A histidine, on a helix it shares with a tryptophan and a leucine, offers a hydrogen-bonding ring amid the nonpolar side chains of this site. The target is a YgjP-like metallopeptidase domain-containing protein from Pseudoroseomonas, possibly just one domain of it.

Target sequence: MRQGAILVGGAAETLSAQVLDLLRDEASRRIRARVRRHAAQLGLAPRAVRLKDTRSRWGSCAPDGTLAFSWRLVMAPPWVLDHVVAHEVAHLRELNHSPRFWALLAGLNPHRASAQAWLRRHGPGLLRVG

The starting design, a 90-residue minibinder: MSSHGEPEFIVVYRRGGRIAVELLSFEDAEKKLREFGVEDPLKVLEAGILFKASVSPDRQLYVQRIPKSLNEEEAENLGELLADILFRRR

This is the structural model for those sequences.
């Protein structure tokens, strides 16, 4: 007795629409969970959290407190994802990359140097997926 | 065309209660698909499409062509993520 499913279509060099949907959904779940954890530690809440299909940046924080993240961040190791999320959450309190900002970020995530190095090495490839 | 065993596919599978992620050449992916009872592995792999096969609860397989922008470490990370989404959870 056999079972099988074959999905036909999509470009050979890219991910299928079904896989992209799964990854976007998982990214939303993981990123929102990390935002909640870090924001709670600071006693803050973002105005909104959005997932974007950007290929140029991992995250941003608007002055109104809206956080945005590339769904492609889910393809990074969890500790790198945590760093990016912590970075944008820290901007809810400190908009500039001041000494206060870096001290705040260090309290949220201890992996800054390693995560930045990882993103420099691997980030460009991940941002081109899809 | 890959030669000398260069990885082209992320293959995620469940067998015997274990979940594995492998980066496989075209030839090794073909062998893996035949082991899982896929009737026409060459057609699936040459088309470069998403394929999922479920022979039994203990024998399930998913194959994905490695995106060209990813190196092997990045492809393995994607494979582990797919394993979590498709097989380890729920």
């Amino acid at each position: 007795m056999r079972q099988g499913a074959i999905l036909v279509g999509g470009a050979a060099e890219t991910l299928s629409a079904q896989v992209l949907d799964l990854l976007r959904d998982e990214a939303s779940r993981r990123i929102r969970a990390r935002v909640r954890r870090h924001a709670a530690q600071l006693g803050l809440a973002p105005r909104a959290v959005r997932l974007k299909d950007t290929r140029s940046r991992w995250g941003s924080c608007a002055p109104d407190g809206t956080l945005a993240f590339s769904w492609r961040l889910v393809m990074a190791p969890p500790w790198v994802l945590d760093h990016v999320v912590a970075h944008e959450v820290a901007h809810l309190r400190e908009l500039n990359h001041s000494p206060r900002f870096w001290a705040l970020l260090a309290g949220l995530n201890p992996h800054r140097a390693s995560a930045q190095a990882w993103l420099r090495r691997h980030g460009p490839g991940l941002l081109r997926v899809g | 065309m890959s030669s000398h065993g260069e990885p082209e596919f992320i293959v995620v599978y469940r067998r015997g209660g274990r979940i594995a992620v492998e980066l496989l050449s075209f030839e090794d992916a073909e062998k893996k698909l035949r082991e899982f009872g896929v009737e026409d592995p060459l057609k699936v792999l040459e088309a470069g499409i998403l394929f999922k096969a479920s022979v039994s609860p203990d024998r399930q397989l998913y194959v994905q062509r490695i995106p060209k922008s990813l190196n092997e470490e990045e492809a393995e990370n994607l494979g582990e993520l797919l394993a979590d989404i498709l097989f380890r959870r729920r």

All structures here were predicted, and each effect on binding was judged from a computed interface, not measured.

At the start, the binder's third helix placed E74 against that histidine, target H122, and L78 and L81 against target L23 and M75. The preceding loop lay across target G125 to V129. Mutations below always refer to the binder.

The first variant, L70R, gave a large predicted loss. The loop leucine had rested on target L126 and V129, and with arginine the binder could not be placed reliably. A charged group was probably a poor fit for that hydrophobic patch.

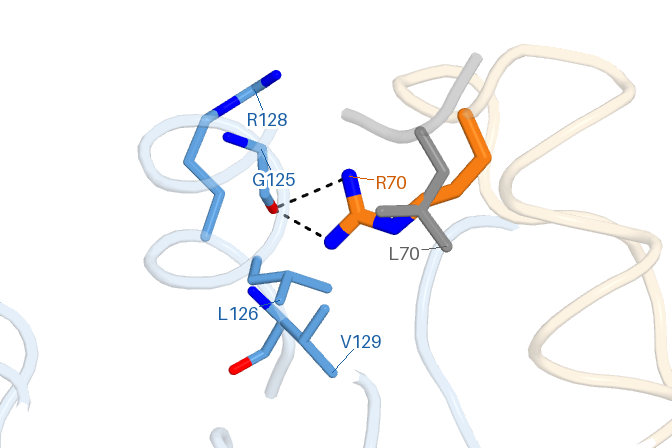
L70R near target G125, L126, R128 and V129, with the old side chain gray, the new one orange and target residues blue. Here and below, any dashes link polar atoms that lie close in one sampled model; the text goes by what most predictions agree on, which may be fewer bonds.

A53P/L78A also brought a large predicted loss, with no dependable binding mode. Binder L78 had covered target L23 and M75, whereas A53 only grazed the target. Alanine removes most of leucine's packing surface and proline can disrupt a strand, so either could have been responsible.

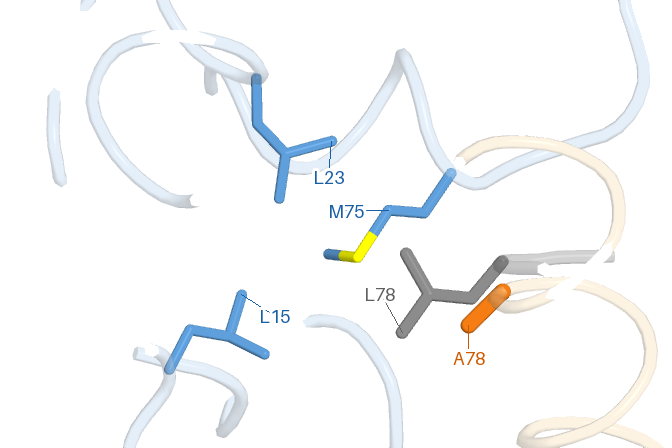
L78A beside target L15, L23 and M75.

I49V/E73I produced a predicted gain and became the current lead. Binder residue 49 traded target L7 and V8 for S16, while I73 settled against target H122, which glutamate had only brushed. Binder F51 and R65 lost their packing. Nonpolar contact with the histidine ring may have helped, but neither mutation was tried alone.

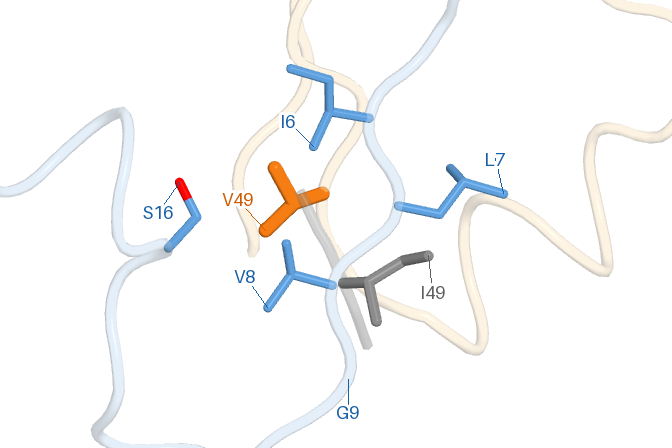
I49V with target L7, V8 and S16.

With N77M/L81G came a large predicted loss. Binder N77 had been peripheral, but L81 had nestled among target L23, V74 and M75, and the variant's placement was uncertain. Glycine removes that packing and tends to destabilize helices, a plausible cause, though the methionine may have contributed.

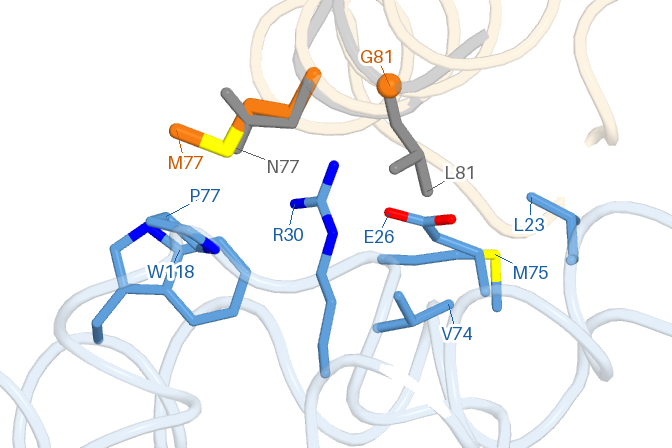
N77M/L81G laid onto the earlier pose, near target L23, V74, M75 and W118.

F36W/A53K yielded a predicted gain, and both mutations joined the current lead. Neither position held a steady target contact before or after, so direct contacts did not explain it. Elsewhere, binder Q64 gained a hydrogen bond to target S16 and packing against V19, suggesting an indirect effect.

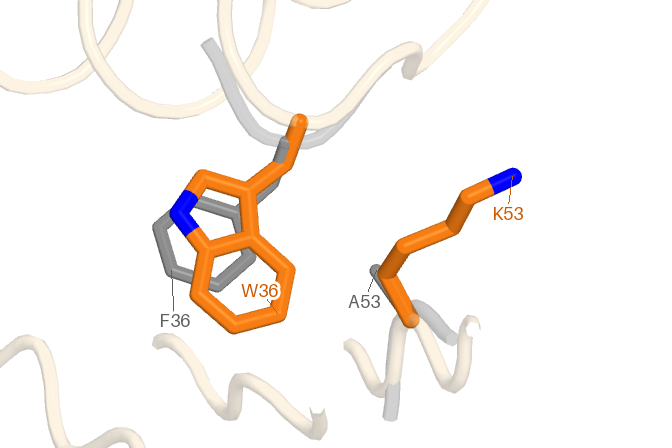
F36W/A53K, with no target residue close enough to draw.

For L70W/R89E, the result was a large predicted loss. Tryptophan kept target V129 but exchanged L126 for L15, the binder shifted, and neighboring loop contacts fell away. Binder E89 lost the salt bridge to target E26, which binder R88 took over. The bulky ring may have displaced the loop, although the charge reversal confounded that reading.

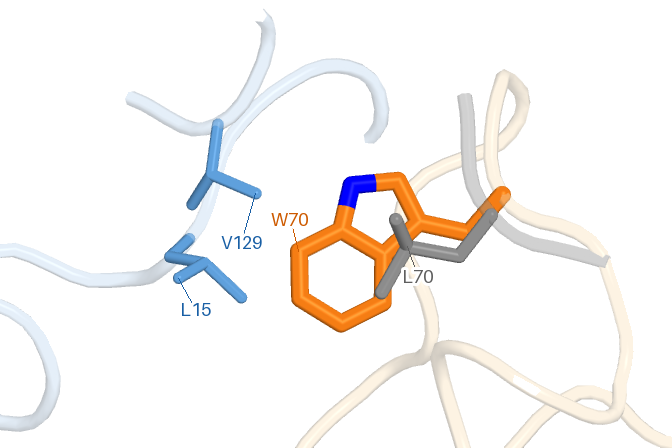
L70W by target L15 and V129, with the old binder laid onto the new pose.

Q60D/E74L led to a large predicted loss and no trustworthy model of the complex. Binder Q60 had no consistent target partner, while E74 had hydrogen-bonded to target H122 and lain against L126. Leucine cannot make that bond, making E74L the likelier cause.

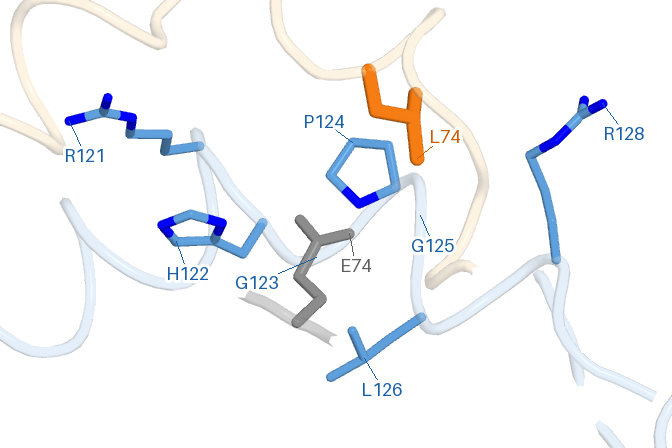
E74L superimposed on the earlier pose, near target H122, G125 and L126.

P67S/R89Q likewise incurred a large predicted loss, leaving the binder's position unresolved. Binder P67 had touched target L15 and V129, and binder R89 had paired with target E26. Serine may have loosened the loop, and neutral glutamine cannot form a salt bridge; the effects could not be separated.

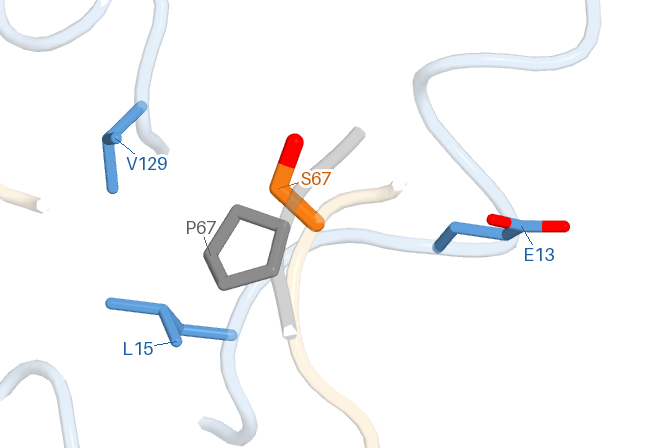
P67S laid onto the earlier pose, beside target E13, L15 and V129.

S69G/E74L registered a large predicted loss. Glycine gave up serine's hydrogen bond to the backbone of target G125. Leucine lay against target W118, H122 and L126 but lacked the bond to the histidine, and binder L70 slipped off target L126. Added nonpolar contact apparently could not make up for what was lost.

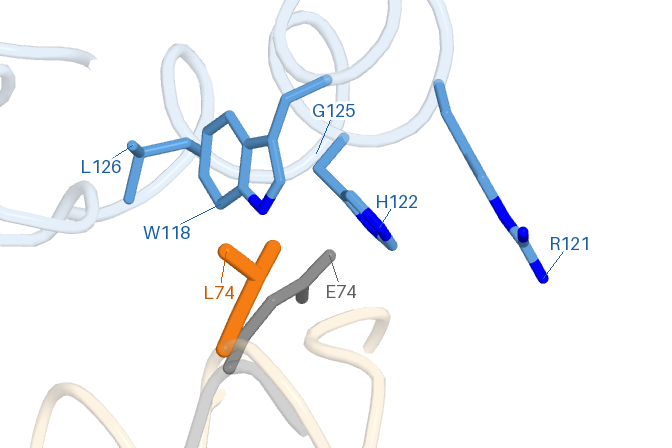
E74L among target W118, H122 and L126.

L50D/S69G came out as a predicted loss. Aspartate replaced packing on target V19 with a hydrogen bond to S16, while binder Q64 lost its hold on both. Glycine again dropped the bond to target G125. A new hydrogen bond need not be a net benefit when others disappear with it.

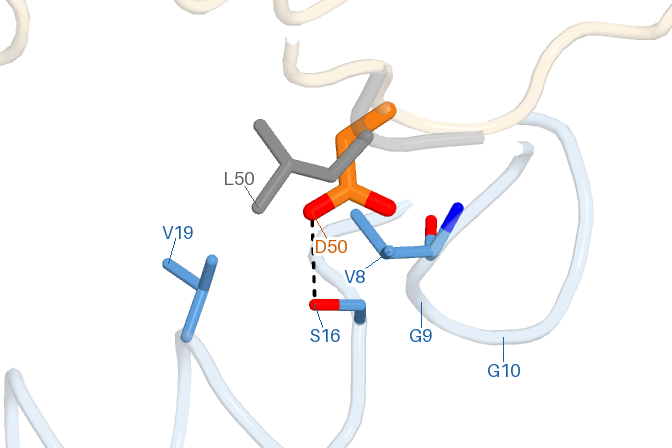
L50D near target S16 and V19, with the old binder laid onto the new pose.

The variant S69H/L81S suffered a large predicted loss. Histidine preserved the bond to target G125 and also reached V129. Serine bonded to the backbone of target V74 but surrendered leucine's hydrophobic packing. That seemed the likelier cost, though binder Q64, P67 and L70 also lost contacts.

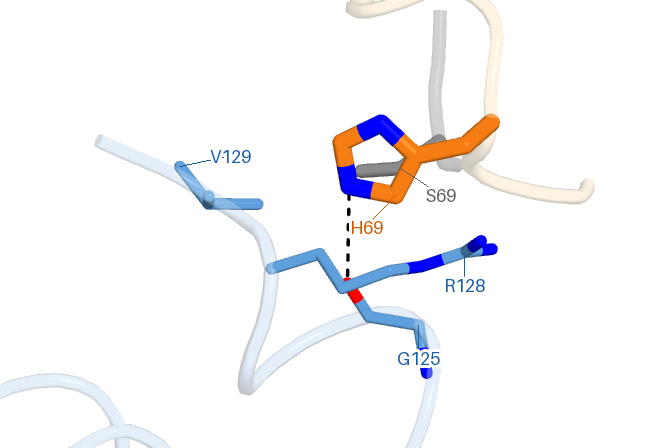
S69H alongside target G125, R128 and V129.

N77V/L81K resulted in a large predicted loss as well. Valine found target A76, but lysine merely skimmed V74, leaving L23 and M75. Glycine, serine and lysine at binder position 81 had now all accompanied large losses, suggesting a need for a hydrophobic side chain, although each came with another mutation.

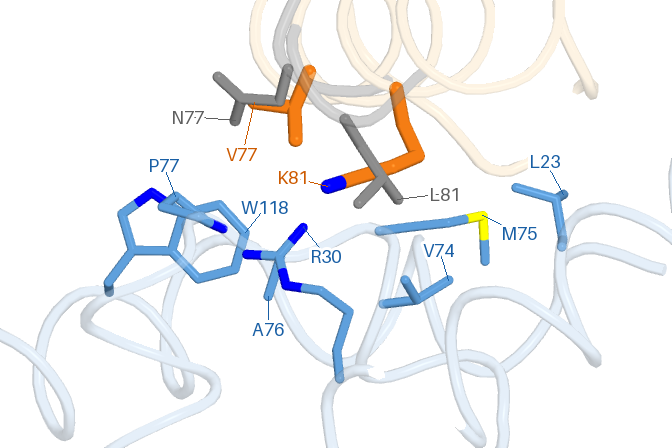
N77V/L81K with target L23, V74, M75 and A76.

R65G/D84N was followed by a large predicted loss. Binder R65 had made only glancing contact, whereas D84 had formed a salt bridge with target R30. That bridge vanished, the binder moved, and its L78 left target L23. Either the missing charge or a strand made flexible by glycine could explain this.

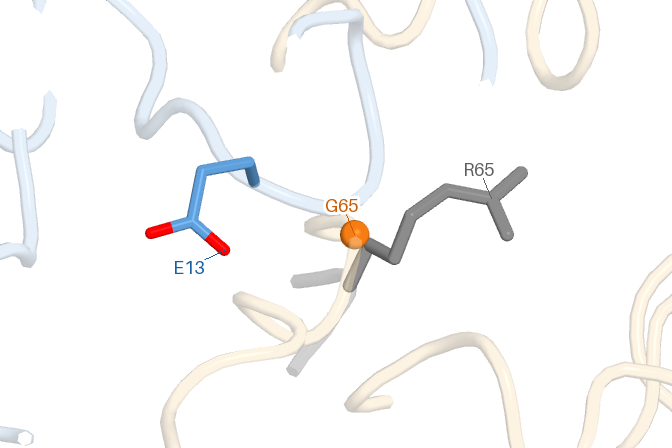
R65G near target E13.

S69W/N77F gave a predicted loss. Phenylalanine added packing against target P77 and W118, but tryptophan retained only target R128, forfeiting the bond to G125. Binder Q64 also lost its bond to target S16. The extra aromatic surface seemingly did not compensate.

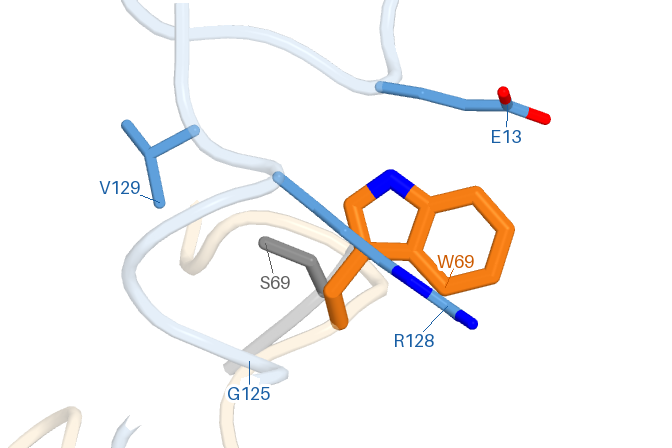
S69W beside target G125, R128 and V129.

For R65Y/L82R, the predicted loss was large, and no reliable complex emerged. Both original residues had scarcely met the target, so lost contacts explained little. Binder L82 had sat near target V19 and L23, however, where an arginine might have been hard to accommodate.

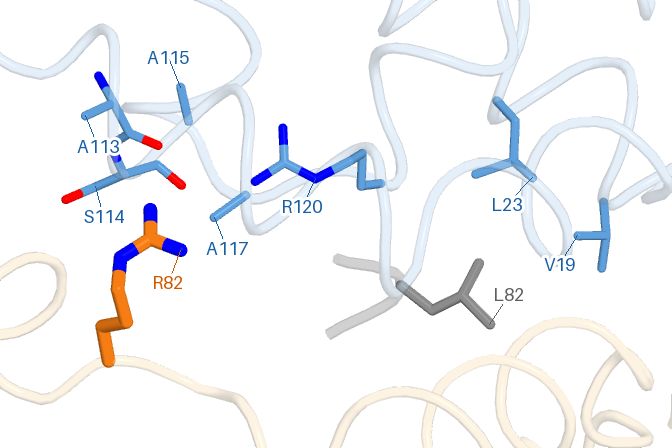
L82R superimposed on the earlier pose, with target residues including V19, L23 and R120.

V49K delivered a predicted gain and was carried into the current lead. Valine and lysine alike only grazed target S16, although the binder shifted on the target. The gain belonged to this mutation alone, but its contacts did not reveal why.

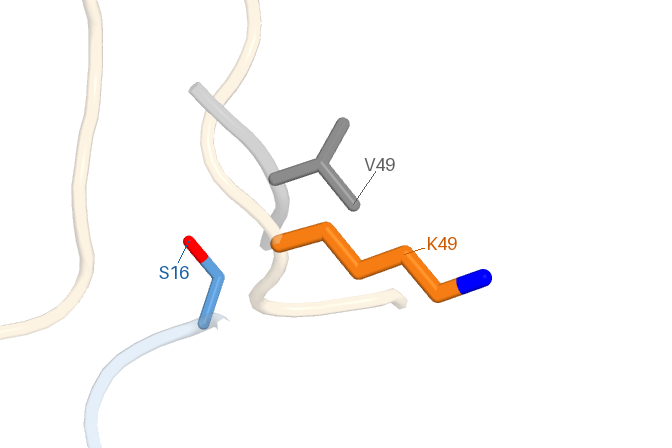
V49K next to target S16.

I73G/D84K produced a large predicted loss. Glycine abandoned the packing on target H122, and lysine replaced the salt bridge to target R30 with a faint contact. Lost packing, a less stable helix and the reversed charge could each have contributed.

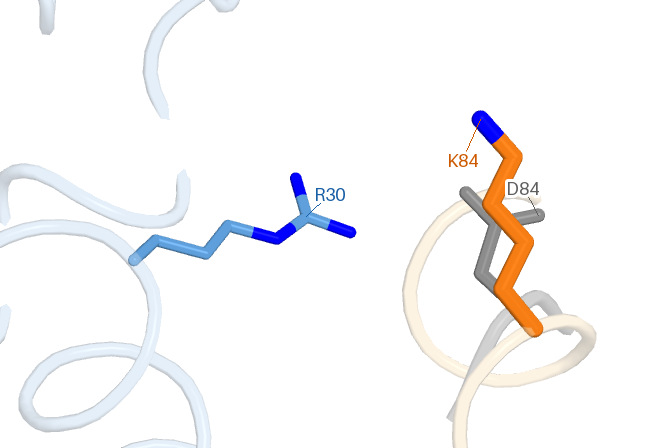
D84K near target R30.

The best design overall was the V49K variant, carrying F36W/I49K/A53K/E73I relative to the start, over which it showed a large predicted gain. Its interface was modelled with confidence.

Final sequence: MSSHGEPEFIVVYRRGGRIAVELLSFEDAEKKLREWGVEDPLKVLEAGKLFKKSVSPDRQLYVQRIPKSLNEIEAENLGELLADILFRRR

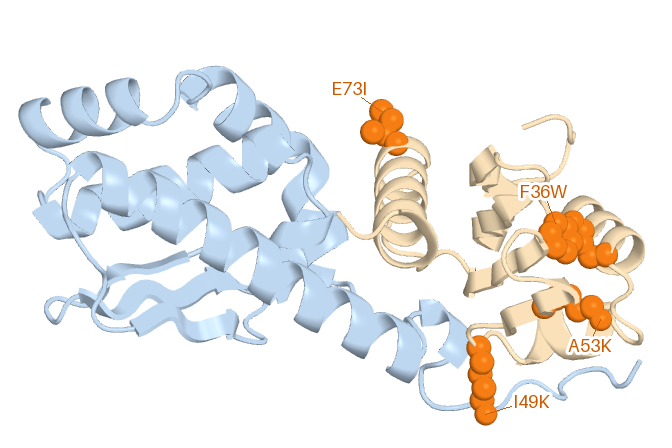
The final complex, with the target pale blue, the binder pale orange and side chains that differ from the start as orange spheres.

The predictions favored a binder that covered the target's hydrophobic patches with medium-sized nonpolar side chains: L70 on target L126 and V129, P67 on target L15 and V129, and L78 and L81 around target L23 and M75. Binder L50 on target V19 and I73 on target H122 extended that surface, as did the untested I85 on target L22.

Around this packing, they favored matched polar partners: E74 bonded to target H122, S69 to the backbone of target G125, Q64 to target S16, and an acidic D84 opposite target R30. Lysine was preferred to valine at the binder's peripheral position 49. Only positions 49 and 70 were mutated alone, so the other preferences remained inferences.

The changes to avoid, by these predictions, were putting charge on the hydrophobic patches, shrinking the helix leucines, removing the acid facing target R30, and adding bulk at the expense of an existing hydrogen bond.